# Side-chain changes in a minibinder against a CHRD domain-containing protein

The target was a CHRD domain-containing protein from Pseudomonadota.

Target sequence: MIRRTTLAVILAGFFAVPAFAAKEMPLTINLGAQNDSGETGTATLTPEGHKTKVVIELTNAPAGVAQPAHIHEGTCAKLDKAPKWKLEPVKDGKSTTMVPASLETILKDKTAINVHKSPDEIQVYVACGDIVHSKK

Starting binder sequence: SDEGLSPEELERKRIDEEAGKVQSKFGKILRNAKEELKKNLSKEELQEIYDDLKKSRRKLKELMKKYLKAYAFIGEDFIEYFSKIMGKYKEKIQ

Nothing was measured at the bench: all structures and effects on binding were computed.

## 1. Positions 20 and 73

With glutamate in place of Gly20 and alanine in place of Phe73, predicted binding was far weaker than for the starting binder, which remained the template. Phe73, in helix 3, had rested against target Pro83, Lys84, Trp85 and Lys86, while Gly20, in helix 1, had only grazed target Gln123. The variant had no reliable pose. Losing the ring may have emptied that patch, but the glutamate could also have interfered.

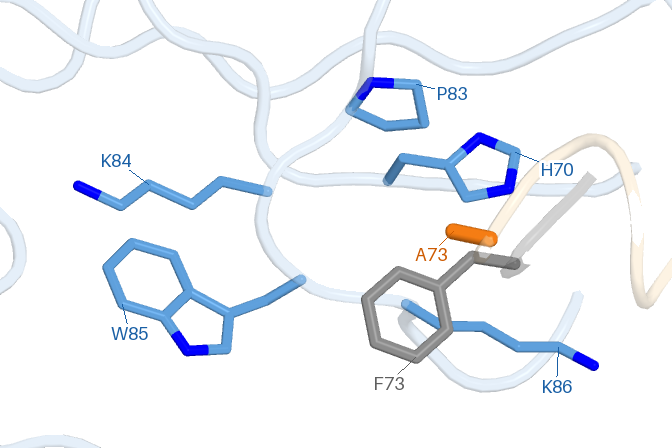
Alanine in place of binder Phe73 near target Pro83 to Lys86, with the old side chain gray, the new one orange and target residues blue. In every panel, a dashed line is a polar contact in that particular model; the discussion ignores those that don't recur across predictions.

## 2. Position 73

Leucine in place of Phe73 made predicted binding stronger, and this variant became the template. Leucine covered the same target stretch, Pro83 to Lys86, suggesting that a nonpolar side chain could serve without being aromatic. Elsewhere, binder Leu30 lost its packing against target Asp120. These contacts did not explain the gain.

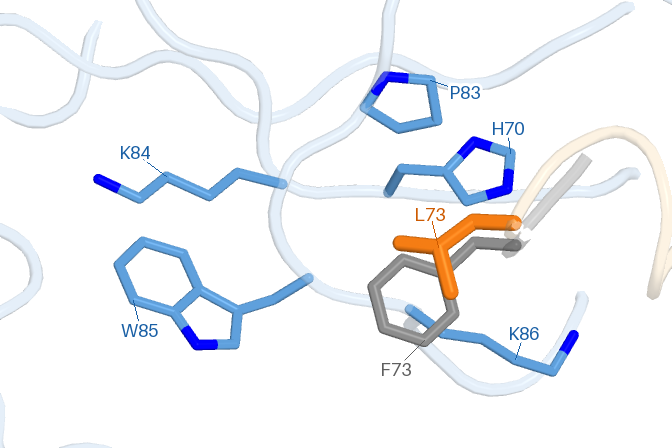
Leucine in place of binder Phe73, beside target His70 and Pro83 to Lys86.

## 3. Positions 24 and 30

Methionine in place of Ser24, with glutamate in place of Leu30, sent computed binding sharply down. The original helix 1 residues had only brushed target Gln123 and Asp120, respectively, and the variant could not be placed with confidence. Glutamate may have repelled the aspartate, or methionine may have lacked room.

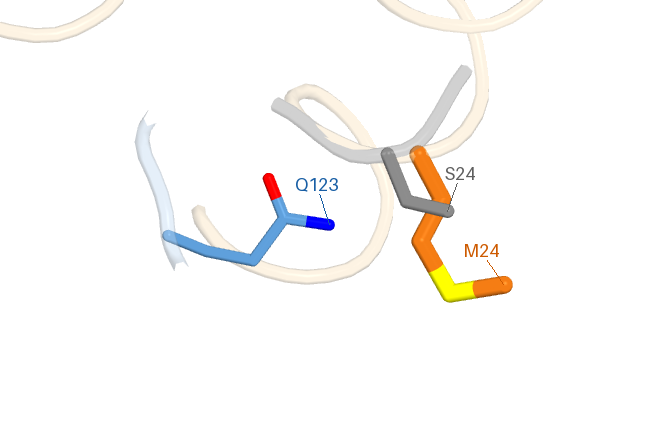
Methionine in place of binder Ser24 near target Gln123, overlaid on the template's pose.

## 4. Position 71

Asparagine in place of Tyr71 had a strongly negative predicted effect. From a binder loop, the tyrosine had leaned on target Lys81 and Ala82, and without it no dependable complex emerged. A short polar amide probably could not replace the ring's broad packing surface.

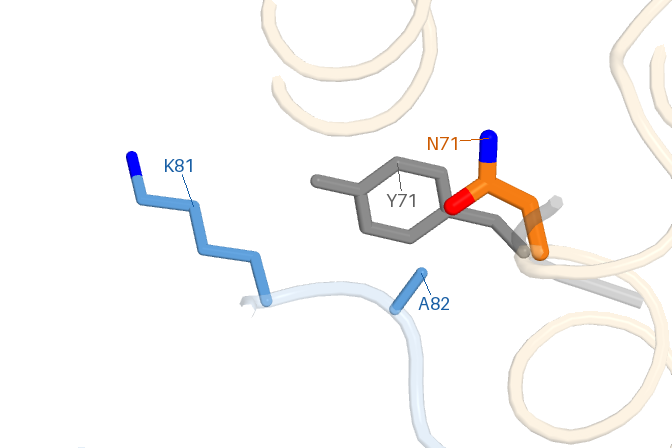
Asparagine in place of binder Tyr71, beside target Lys81 and Ala82.

## 5. Positions 12 and 71

A variant with leucine in place of Arg12 and phenylalanine in place of Tyr71 showed much weaker predicted binding, and its pose was uncertain. Arg12, in helix 1, had formed a salt bridge with target Asp80, which leucine could not make. Phenylalanine kept the ring that had met target Lys81 and Ala82 but lacked the hydroxyl. Either loss could have mattered.

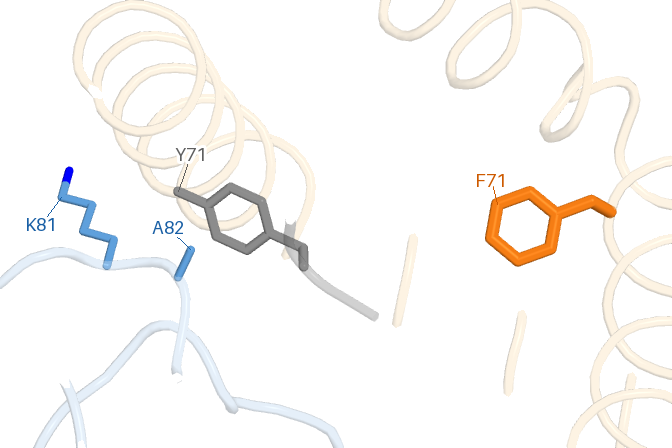
Phenylalanine in place of binder Tyr71 near target Lys81 and Ala82, overlaid on the template's pose.

## 6. Position 27

Computed binding went far down with asparagine in place of Gly27. This helix 1 glycine had made only glancing contact with target Asp120, and the variant had no trustworthy placement. Having no side chain may have been what let the helix approach the target loop closely.

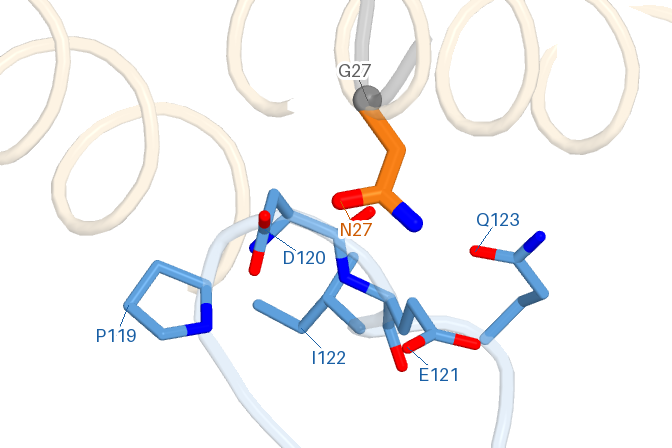
Asparagine in place of binder Gly27 near target Pro119 to Gln123, overlaid on the template's pose.

## 7. Position 80

Aspartate in place of Glu80 left predicted binding about the same, so the template was kept. The glutamate, in helix 3, had scarcely reached target Lys86, whereas aspartate formed a salt bridge with it. The attraction may have been offset by the cost of drawing both charges away from water.

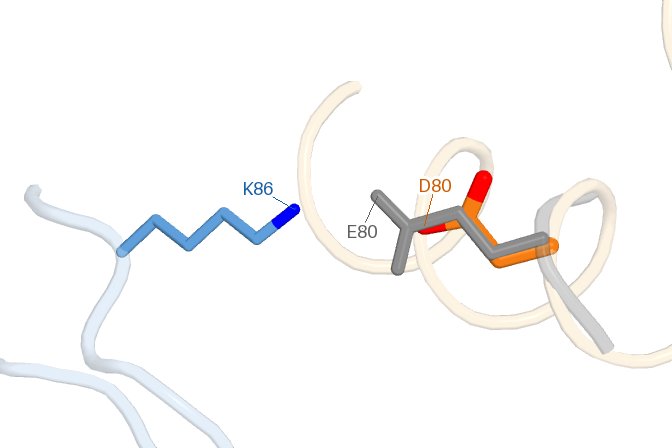
Aspartate in place of binder Glu80, beside target Lys86.

## 8. Positions 31 and 77

For lysine in place of Arg31 together with tyrosine in place of Asp77, the predicted effect was heavily negative. Arg31, in helix 1, had hydrogen-bonded to the backbone of target Asp120 and lain against that residue and Glu121. Asp77, in helix 3, had made a hydrogen bond to target His70, a salt bridge to target Lys86 and contact with target Ile122. No convincing pose remained. Lysine lacked arginine's forked hydrogen-bonding group, and tyrosine traded charge for bulk, so either could have been responsible.

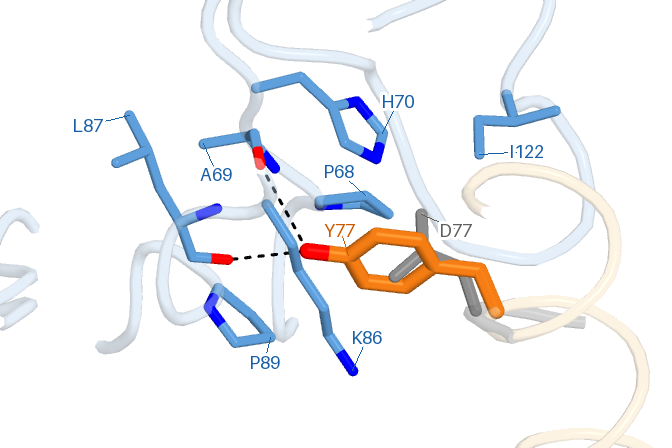
Tyrosine in place of binder Asp77, among target Pro68, His70, Lys86 and Ile122.

## 9. Position 31

Aspartate in place of Arg31 made predicted binding far weaker, leaving the binder's placement unresolved. Aspartate could not donate arginine's hydrogen bond to the target backbone, and its negative charge was probably repelled by target Asp120 and Glu121.

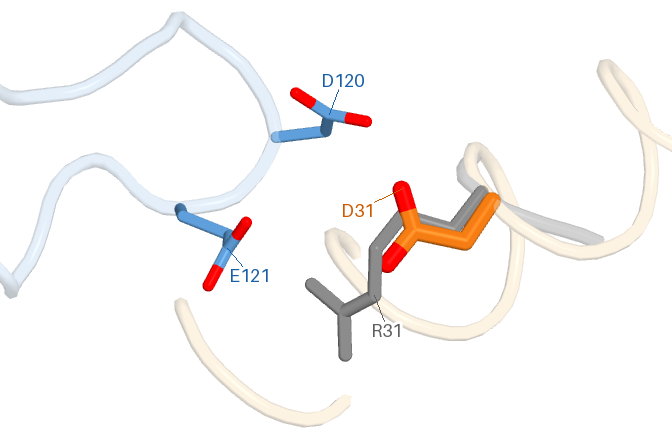
Aspartate in place of binder Arg31 near target Asp120 and Glu121, overlaid on the template's pose.

## 10. Positions 73 and 81

With tryptophan in place of Leu73 and alanine in place of Tyr81, computed binding went steeply down. Both sat in helix 3, where Leu73 had covered target Pro83 to Lys86 and Tyr81 had met target Pro119 and Asp120. The new complex was too uncertain to read. Tryptophan might have been too large, or alanine too small.

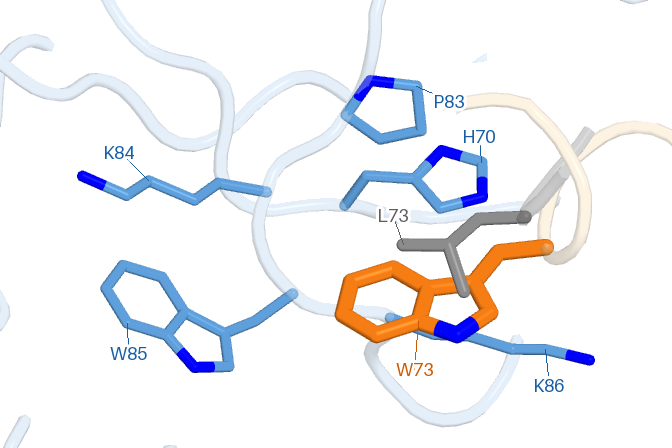
Tryptophan in place of binder Leu73, beside target His70 and Pro83 to Lys86.

## 11. Positions 31 and 77

Glutamate in place of both Arg31 and Asp77 gave much weaker predicted binding and no reliable pose. Position 31 again presented an acid to target Asp120 and Glu121. Position 77 kept its charge, though the longer side chain may have fitted target His70 and Lys86 poorly. Since an acid at 31 had been very costly alone, the effect at 77 remained unclear.

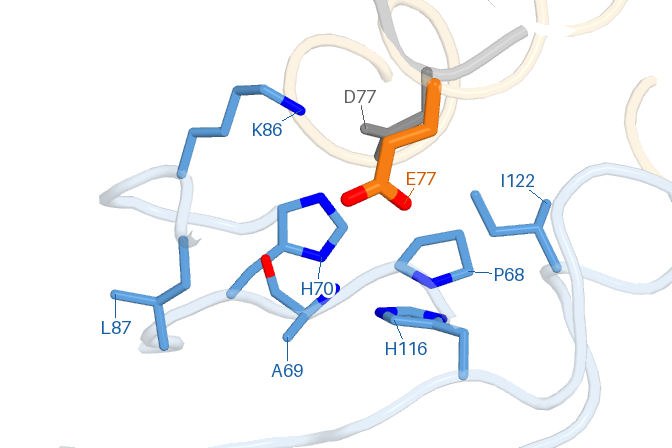
Glutamate in place of binder Asp77 near target His70, Lys86 and Ile122, overlaid on the template's pose.

## 12. Positions 12 and 70

Glutamate in place of Arg12, paired with arginine in place of Ala70, had a large negative predicted effect. The first change put an acid where arginine had paired with target Asp80. The second put a long cation in the binder loop, where alanine had lightly touched target Ala82 and Pro83. Without a dependable pose, repulsion and crowding were both plausible.

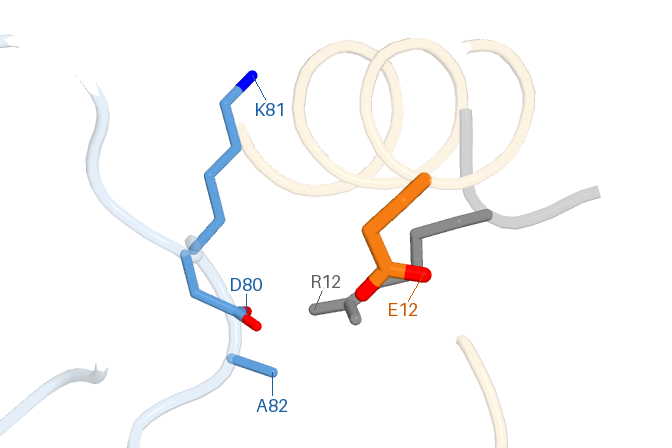
Glutamate in place of binder Arg12 near target Asp80 to Ala82, overlaid on the template's pose.

## 13. Positions 78 and 81

With isoleucine in place of Phe78 and alanine in place of Tyr81, computed binding went up, and both helix 3 changes entered the template. Isoleucine kept the contact with target Ile122. Alanine still met target Pro119 but no longer Asp120, against which binder Leu30 now settled again. Smaller side chains may have let the helices seat better, though neither change was tested alone. Alanine's acceptability here pointed to tryptophan as the likelier problem in variant 10.

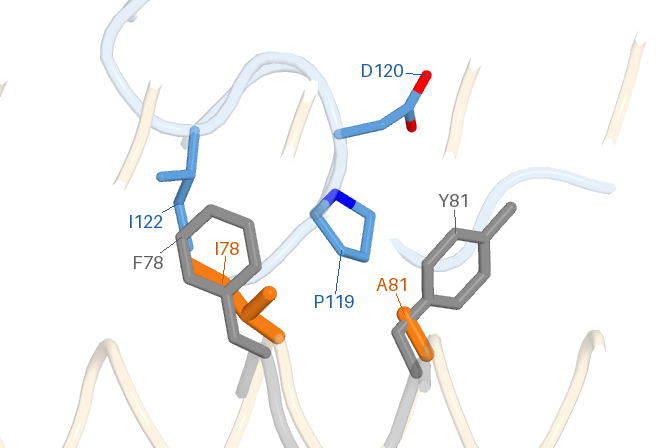
Isoleucine in place of binder Phe78 and alanine in place of Tyr81, beside target Pro119, Asp120 and Ile122.

## 14. Positions 70 and 73

Proline in place of Ala70 and phenylalanine in place of Leu73 gave stronger predicted binding, and both were carried forward. Proline, like alanine, only skimmed target Ala82 and Pro83, but may have stiffened the loop. Phenylalanine regained contact with target Lys84, which leucine had by then lost. Because leucine had outperformed phenylalanine in variant 2, the gain could have come from proline or from the ring's altered surroundings.

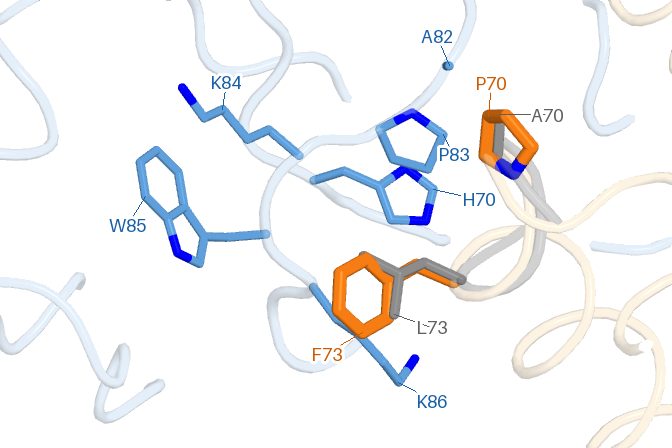
Proline in place of binder Ala70 and phenylalanine in place of Leu73, beside target Ala82 to Lys86.

## 15. Position 31

Proline in place of Arg31 drove computed binding far down. It still lay against target Asp120, but the hydrogen bond to that residue's backbone was gone. Packing alone seemed insufficient, although proline also removed a positive charge and may have distorted helix 1.

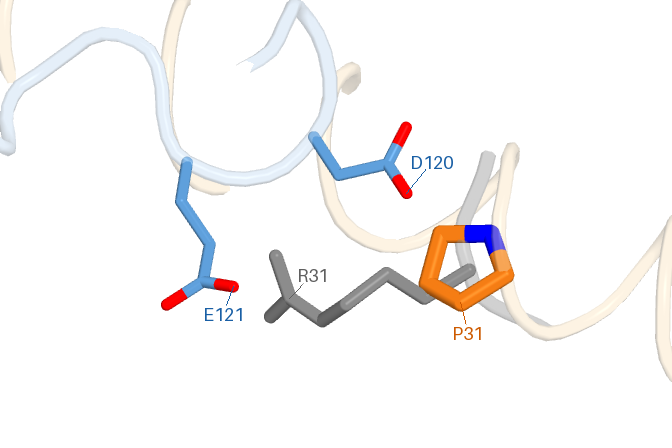
Proline in place of binder Arg31, beside target Asp120 and Glu121.

## 16. Positions 12 and 73

The predicted effect of glutamine in place of Arg12 and tryptophan in place of Phe73 was strongly negative, with no credible placement. Neutral glutamine could not keep the salt bridge to target Asp80, and tryptophan may have crowded target Pro83 to Lys86. As in variant 10, a second change obscured tryptophan's share.

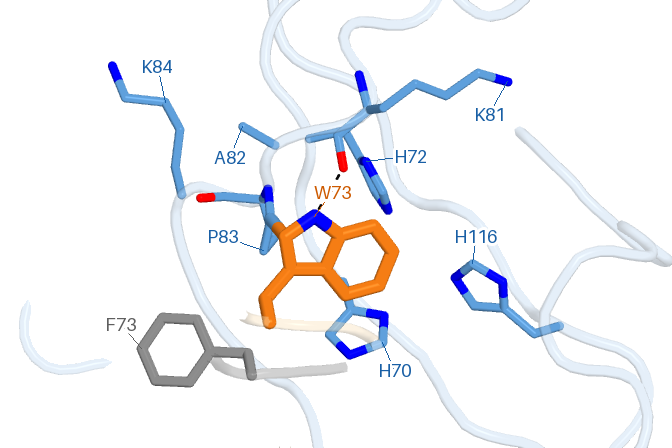
Tryptophan in place of binder Phe73, near target His70, His72 and Lys81 to Lys84.

## 17. Position 80

Leucine in place of Glu80 left computed binding essentially level and was not adopted. Neither side chain held a lasting contact with the target, suggesting that this helix 3 position contributed little.

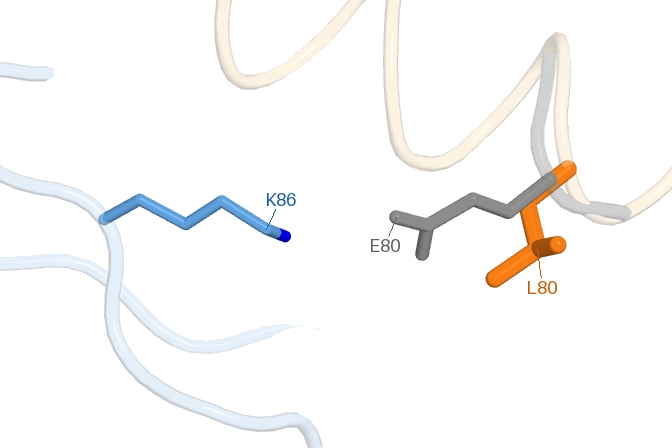
Leucine in place of binder Glu80, near target Lys86.

## The final design and what the predictions favor

Variant 14 was the best overall, with far stronger predicted binding than the start and a confidently modelled interface. It differed from the start by Pro70, Ile78 and Ala81.

Final sequence: SDEGLSPEELERKRIDEEAGKVQSKFGKILRNAKEELKKNLSKEELQEIYDDLKKSRRKLKELMKKYLKPYAFIGEDIIEAFSKIMGKYKEKIQ

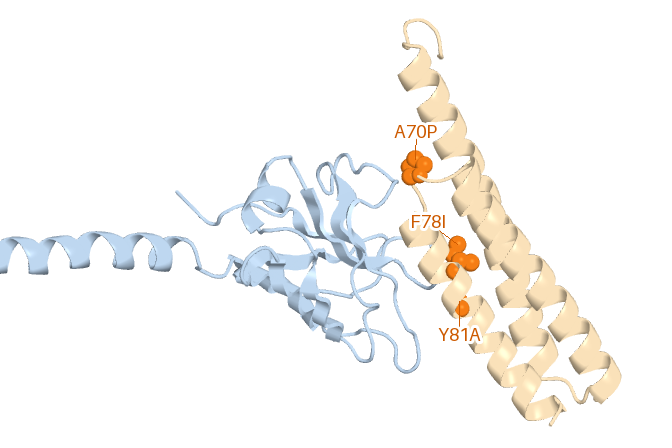
The final complex, with the target pale blue, the binder pale orange and side chains that differ from the start as orange spheres.

On binder helix 1, the predictions favor positive side chains facing the target's acids. The clearest case is Arg31, which hydrogen-bonds to the backbone of target Asp120. Binder Arg12 pairs with target Asp80 and binder Lys34 with target Asp120, although the former was never changed alone and the latter never at all. Position 27 appears to need glycine's small size.

In the binder's loop and helix 3, they favor tyrosine at 71 against target Lys81 and Ala82, and leucine or phenylalanine at 73 against target Pro83 to Lys86. Binder Asp77 appears well suited to target His70 and Lys86, though it was only changed in pairs. Binder Ile78 and Ala81 are favored together as compact nonpolar partners for target Ile122 and Pro119, and binder Pro70 is favored alongside Phe73. Position 80 is tolerant.

The predictions argue against an acid or proline at binder position 31, asparagine at 27 or 71 and, less certainly, tryptophan or alanine at 73 and loss of the positive charge at 12.